User: How can a minibinder cover a patch of exposed hydrophobic side chains while also satisfying the polar groups around it? The target is the beta-ketoacyl synthase N-terminal domain-containing protein from Kribbella sandramycini.

Target: MIEVHDLIVLAEGRWPEPGDDVPPGVPGFIGSAFSPLAAAAAGRCLERTPEAAGATGIVLETAGDRDSATQVAELVAAGKRVGPLWFFQSVPNSIAGWIAARWDLRGPVVCVTDGGTDEAALLIGDGDADRVLIVQVEADQAFARIVTAGDEL

Starting binder: GVEVLPFAVLPAPEVERKLEVYSTVEVTPEEVERIVEEVREALEGFDLLNVLIPQEHKGWITVDVLAQKDGEVRFFKVRIR

Structure prediction before any mutation:
């Protein structure tokens, strides 16, 4: 059995692009540039995306928010309660959910450490989303792509 | 099944405190207990500090966990069915 599975890219966005500086802040995400980078790349990508019917999911691919995690570790080391503000902003599910809410992405919200394109393909192939915004966040930059199903042969 | 993916490892002295569980969706106390028990089994030897329970997808949830062991604090993603 041969199964052919393509994705086509509808738009891309990144932060930084030429001329960029610090990404805009995101309310409630004050511990690092991680979440502002994710949101800025996502917003830029979505701004470039043609309107379409159907559910759009998000897949956030990242090794994690090291700077926020460091601040959480400092609270733990000081014997302090981490609390919802610091814990919530330090985990990838939170910014993925914020992006989905901000841009009305009504499909699945998923975070992975790798394989984000494969995860997006599964979501689309299973019918859980018509399109998926894939956001990859690194230490000082983020890349976003919005993808949909290509033709099968 | 259970899949455990560490995404940060940081030095920190161990502390004693109660586990705090958060959820972005409505969950029953029974579901919370089940999920926490599965996380504890997956992370044997770790003291759990914080857990965030997200919306399930296809019968799976990917739980964000802050836990400590042997003078380190770690963040995990624990995938539970």
């Amino acid at each position: 059995m041969i199964e052919v599975h393509d994705l086509i890219v509808l738009a891309e966005g990144r932060w930084p692009e030429p001329g960029d500086d610090v990404p805009p802040g995101v309310p409630g995400f004050i511990g690092s540039a991680f979440s502002p980078l994710a949101a800025a790349a996502a917003g830029r990508c979505l701004e470039r995306t043609p309107e379409a019917a159907g559910a759009t999911g998000i897949v956030l691919e990242t090794a994690g928010d090291r700077d926020s995690a460091t601040q959480v570790a400092e609270l733990v080391a000081a014997g302090k309660r981490v609390g919802p503000l610091w814990f919530f902003q330090s985990v990838p599910n939170s910014i993925a959910g914020w992006i989905a809410a901000r841009w009305d992405l009504r499909g699945p919200v998923v975070c992975v450490t790798d394989g984000g394109t494969d995860e997006a393909a599964l979501l689309i192939g299973d019918g859980d989303a018509d399109r998926v915004l894939i956001v990859q966040v690194e230490a000082d930059q983020a890349f976003a792509r919005i993808v949909t199903a290509g033709d099968e042969l | 099944g259970v899949e455990v993916l560490p995404f940060a490892v940081l030095p920190a002295p161990e502390v004693e405190r109660k586990l705090e569980v958060y959820s972005t969706v409505e969950v029953t106390p029974e579901e919370v207990e089940r999920i926490v028990e599965e996380v504890r089994e997956a992370l044997e030897g770790f003291d759990l500090l914080n857990v965030l329970i997200p919306q399930e997808h296809k019968g799976w949830i990917t739980v964000d966990v802050l836990a400590q062991k042997d003078g380190e604090v770690r963040f995990f993603k624990v995938r539970i069915r």

Model: It has to match greasy surfaces in shape and offer partners to any polar groups it buries. Here the binder's strands and a loop lie across target residues including Val76, Phe87 and Phe88. All structures and binding outcomes are predicted from models, not measured.

User: The first round edits two binder strands, with Leu5Gln and Lys77Gln. What happens?

Model: The pair ranks higher than the start and becomes the reference, the design later edits build on. Leu5 has no stable contact, whereas Gln5 rests against target Val112 and hydrogen-bonds to Thr113. Lys77 lies against target Cys111; Gln77 only grazes it and Asn93. This round cannot divide the credit.

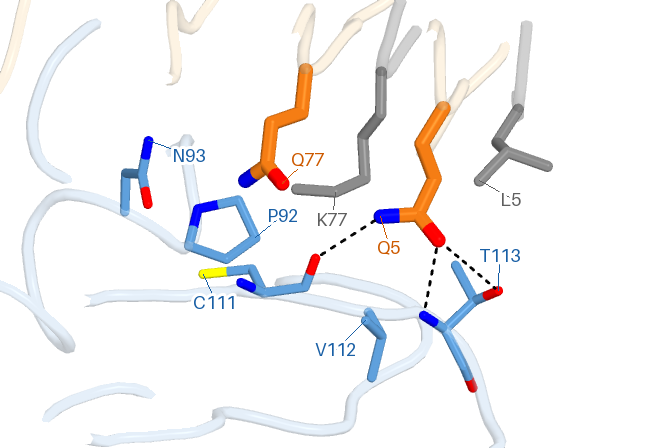
Leu5Gln and Lys77Gln near target Asn93, Cys111 and Thr113, with old side chains gray, new ones orange and target residues blue. In every panel, a dashed line is a polar contact in that particular model; the text goes by what most predictions agree on, which may be fewer bonds.

User: What about Tyr22Met, in the second strand?

Model: It is predicted to be neutral and is not kept. Methionine loses tyrosine's contact with target Phe87 and hydrogen bond to Arg81, but still covers Pro84 and Phe88. Binder Thr24 and Phe75 gain contacts with the phenylalanines, perhaps compensating.

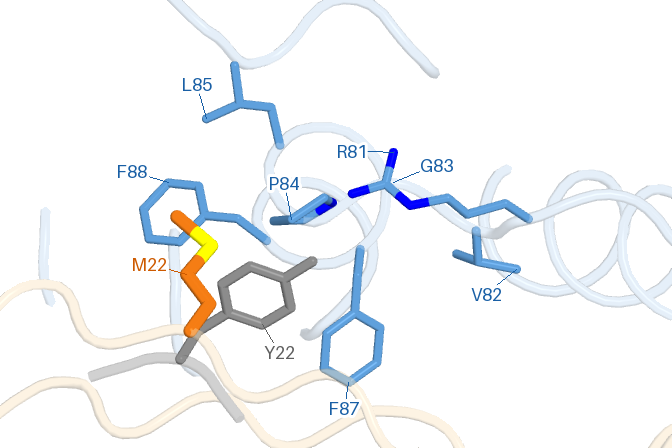
Tyr22Met beside target Arg81, Pro84, Phe87 and Phe88.

User: And restoring lysine with Gln77Lys?

Model: That ranks lower, so Gln77 stays. Its light contacts with target Asn93 and Cys111 give way to an uncertain binding arrangement. The first round's glutamine evidently matters, at least alongside binder Gln5.

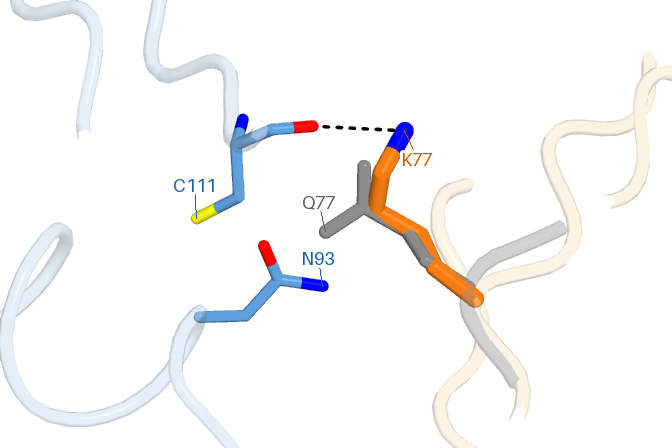
Gln77Lys with target Asn93 and Cys111.

User: How does Ala12Val fare in the loop?

Model: The ranking holds about level, and alanine stays. Valine extends the contact from target Val76 to Ala73 and Ala77, but binder Pro13 loses its contact with Ala77, so gains and losses may cancel.

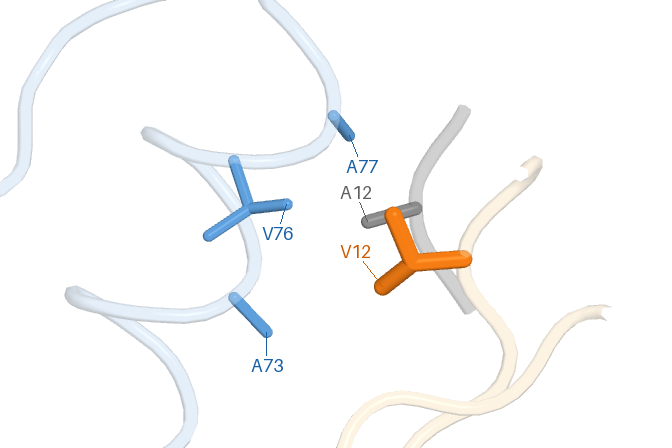
Ala12Val facing target Ala73, Val76 and Ala77.

User: What does Arg79Tyr do in the fifth strand?

Model: It is predicted to be neutral, leaving the reference unchanged. A salt bridge to target Glu119 is exchanged for a hydrogen bond to the Cys111 backbone, which suggests the charge pair is dispensable.

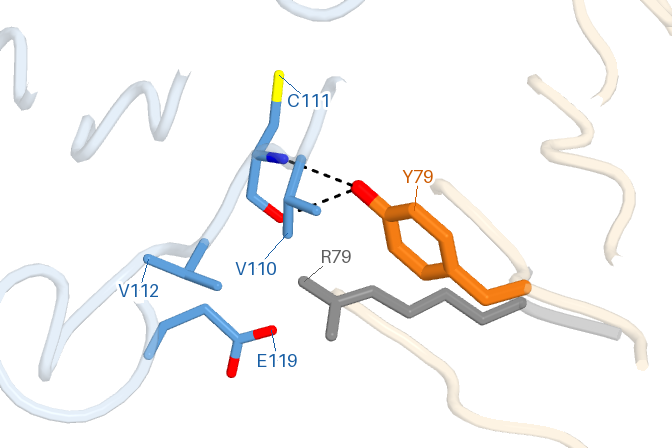
Arg79Tyr near target Cys111 and Glu119.

User: Back in the loop, what about Pro13Met?

Model: The prediction is deleterious, and the edit is dropped. Proline sits against target Ala77, while methionine only brushes it and Val76. Proline's compact ring may both fit the helix surface and steady the loop.

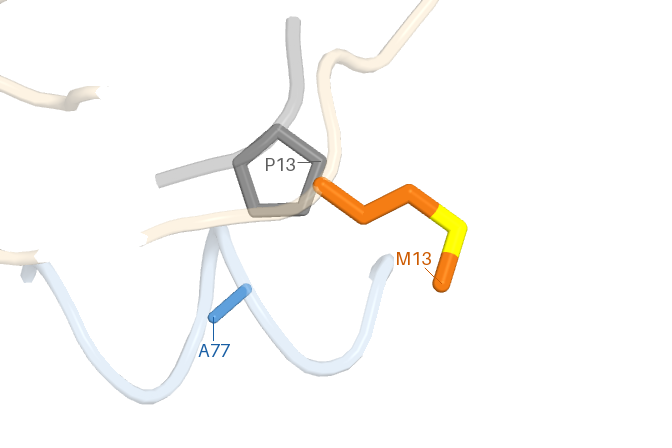
Pro13Met beside target Ala77.

User: And Arg17Leu, further along that loop?

Model: This ranks higher and joins the reference. Arginine only skims target Val82, whereas leucine settles against Val76 and Gly79. A nonpolar side chain plausibly suits this helix end better than a long, charged one.

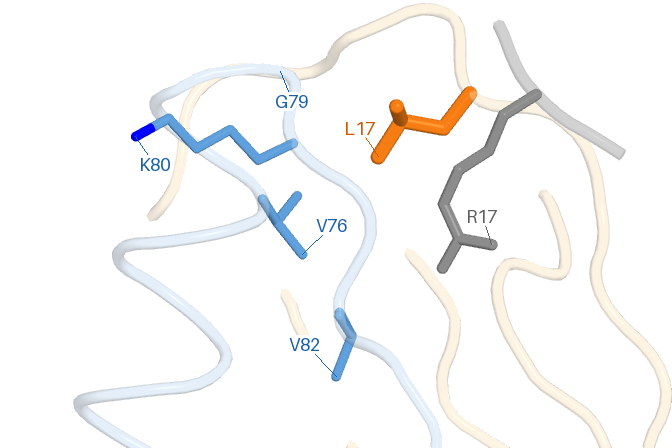
Arg17Leu among target Val76, Gly79, Lys80 and Val82.

User: With Leu17 present, what does Ala12Val do?

Model: Now it ranks lower and is discarded. Valine presses against target Ala73 and Ala77, which alanine hardly reaches, while binder Phe75 loses contact with target Phe87. In neither background does the extra bulk help.

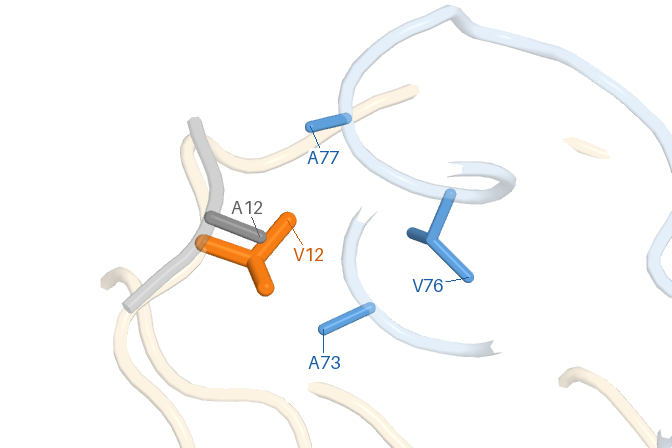
Ala12Val with target Ala73, Val76 and Ala77.

User: What follows from Ala8Pro, early in the loop?

Model: It is predicted to be deleterious here, so Ala8 remains. Alanine grazes target Ala63 and Ala69, and proline only Ala63. Binder Leu17 also parts from target Gly79, but these small shifts offer no clear explanation.

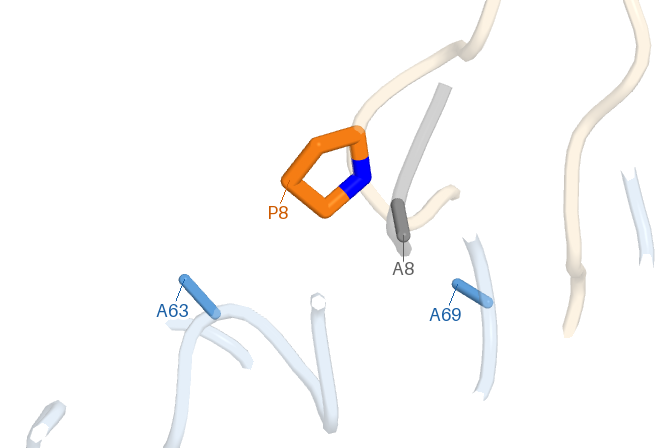
Ala8Pro near target Ala63 and Ala69.

User: How about Gln77Arg?

Model: It ranks far lower and is not kept. Where glutamine lies lightly against target Asn93 and Cys111, arginine yields no dependable model of the complex. Together with the lysine result, this suggests a long, positive side chain suits the spot poorly.

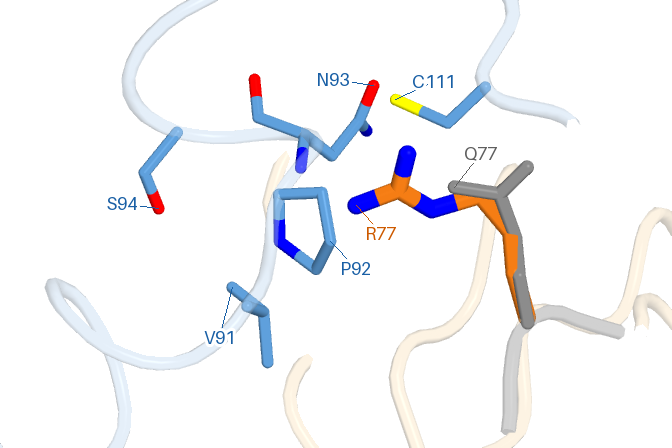
Gln77Arg laid onto the reference's pose, near target Asn93 and Cys111.

User: And Gln5Lys in the first strand?

Model: That is predicted to be strongly deleterious, and Gln5 stays. Glutamine contacts target Val112 and hydrogen-bonds to Thr113; with lysine, the binder's placement is uncertain. An amide can both donate and accept hydrogen bonds, which may matter here, since lysine only donates.

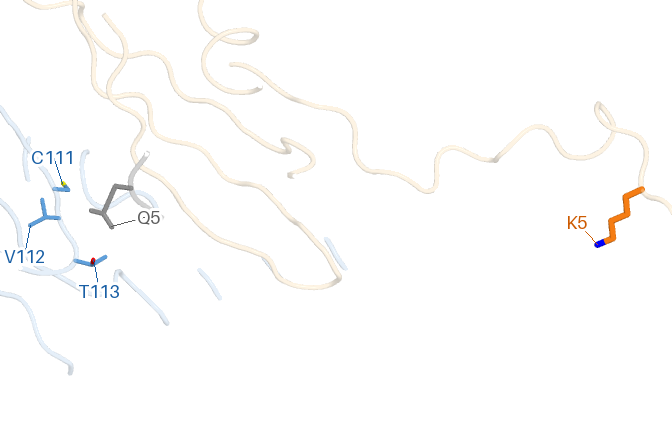
Gln5Lys laid onto the reference's pose, beside target Val112 and Thr113.

User: What if Glu20Ile and Thr62Val, in the second and fourth strands, come together?

Model: The pair ranks far lower and is set aside, with no reliable complex to inspect. Isoleucine cannot keep Glu20's salt bridge to target Arg81, and valine removes Thr62's hydroxyl near target Asn93. Losing the bridge is a plausible cause, but neither edit is tested alone.

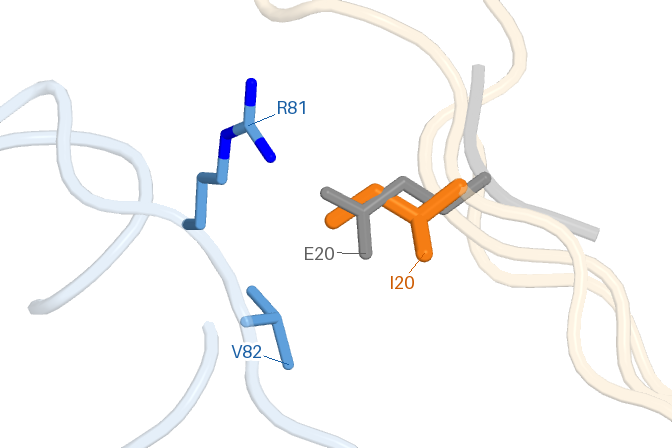
Glu20Ile near target Arg81 and Val82.

User: How does Tyr22Leu do?

Model: The ranking falls sharply, so tyrosine stays. Tyr22 spans target Pro84, Phe87 and Phe88 and hydrogen-bonds to Arg81, while the leucine variant has no well-defined placement. Since methionine is tolerated, leucine's shorter, branched shape is a likelier problem than the missing ring or hydroxyl.

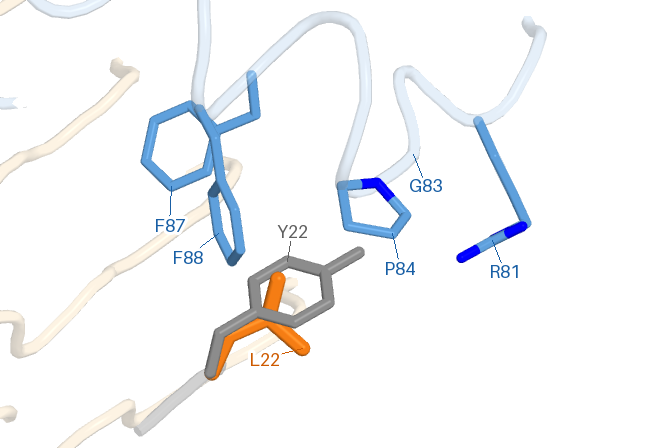
Tyr22Leu laid onto the reference's pose, by target Arg81, Pro84, Phe87 and Phe88.

User: What about Pro54Ser in the third strand?

Model: It ranks far higher and becomes the reference. Neither proline nor serine keeps a contact with the target. However, neighboring binder Gln55 now meets target Pro108 and hydrogen-bonds to the backbone of Gly107 and Val109, even as binder Arg79 loses its salt bridge. Removing proline's constraint may let the strand bring Gln55 into position.

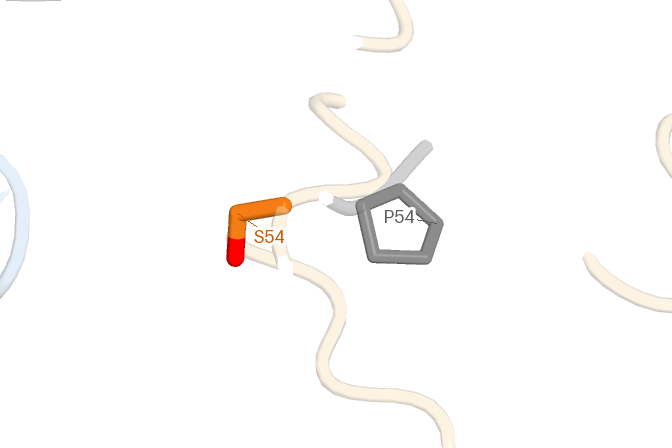
Pro54Ser, with no target residue close enough to be drawn.

User: With Ser54 present, what does Ala8Pro do?

Model: This time it is predicted to be beneficial and is carried forward. Alanine's faint contacts with target Ala63 and Ala69 become a firm one with Ala63, and binder Gln5 gains hydrogen bonds to target Thr113. Proline may brace the loop in a shape that is useful only in this background.

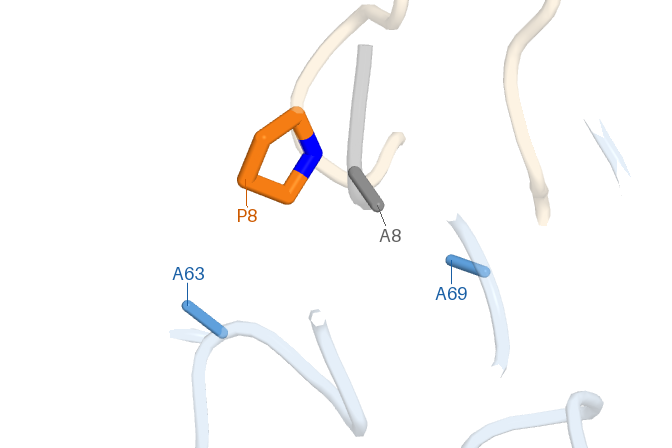
Ala8Pro with target Ala63 and Ala69.

User: And Phe7Val, next door?

Model: It ranks far lower and is dropped. Phenylalanine lies across target Pro92, Cys111 and Thr113, while valine leaves the complex poorly defined. It is probably too small to span that surface.

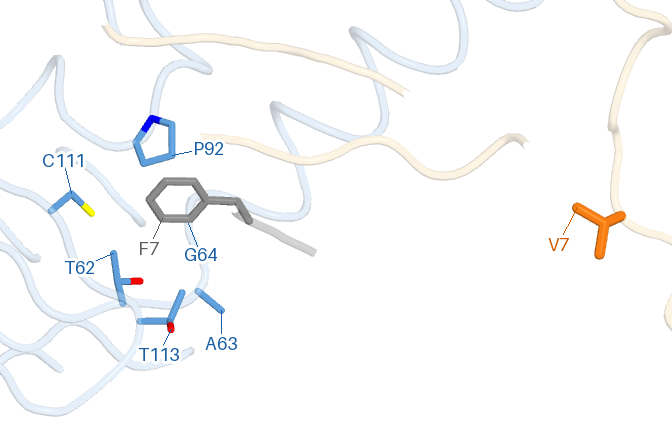
Phe7Val laid onto the reference's pose, near target Pro92, Cys111 and Thr113.

User: Which design comes out best, and what does this target want?

Model: The best combines Leu5Gln, Ala8Pro, Arg17Leu, Pro54Ser and Lys77Gln. It ranks far higher than the start, with a confidently predicted interface.

Final binder: GVEVQPFPVLPAPEVELKLEVYSTVEVTPEEVERIVEEVREALEGFDLLNVLISQEHKGWITVDVLAQKDGEVRFFQVRIR

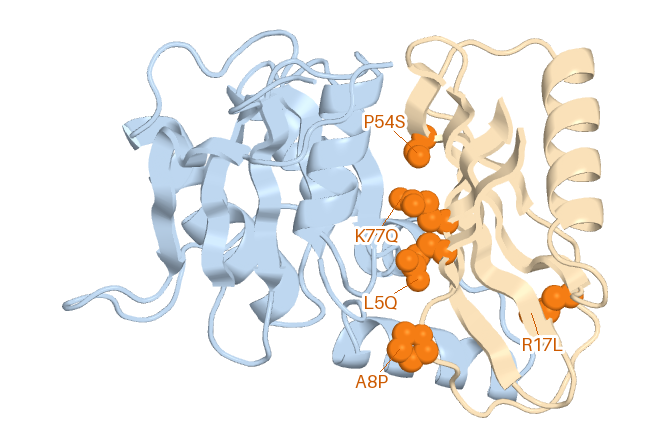
The final complex, with the target pale blue, the binder pale orange and side chains that differ from the start as orange spheres.

The predictions favor a hydrophobic core with neutral amides at its edge. Binder Phe7 covers target Pro92, while binder Tyr22, Leu52, Leu66 and Phe75 gather around target Phe87. Position 22 accepts tyrosine or methionine. Along the target helix bearing Val76, the preference is for small Ala12, compact Pro13 and nonpolar Leu17.

Binder Gln5, Gln55 and Gln77 hydrogen-bond to the target backbone between Gly107 and Thr113. Serine is favored over proline at binder position 54, and Pro8 helps only once Ser54 is present. Binder Glu20's salt bridge to target Arg81 looks worth keeping, though its contribution is not isolated.

The predictions argue against lysine at binder position 5, lysine or arginine at 77, valine at 7, methionine at 13, leucine at 22, and making 20 and 62 hydrophobic together.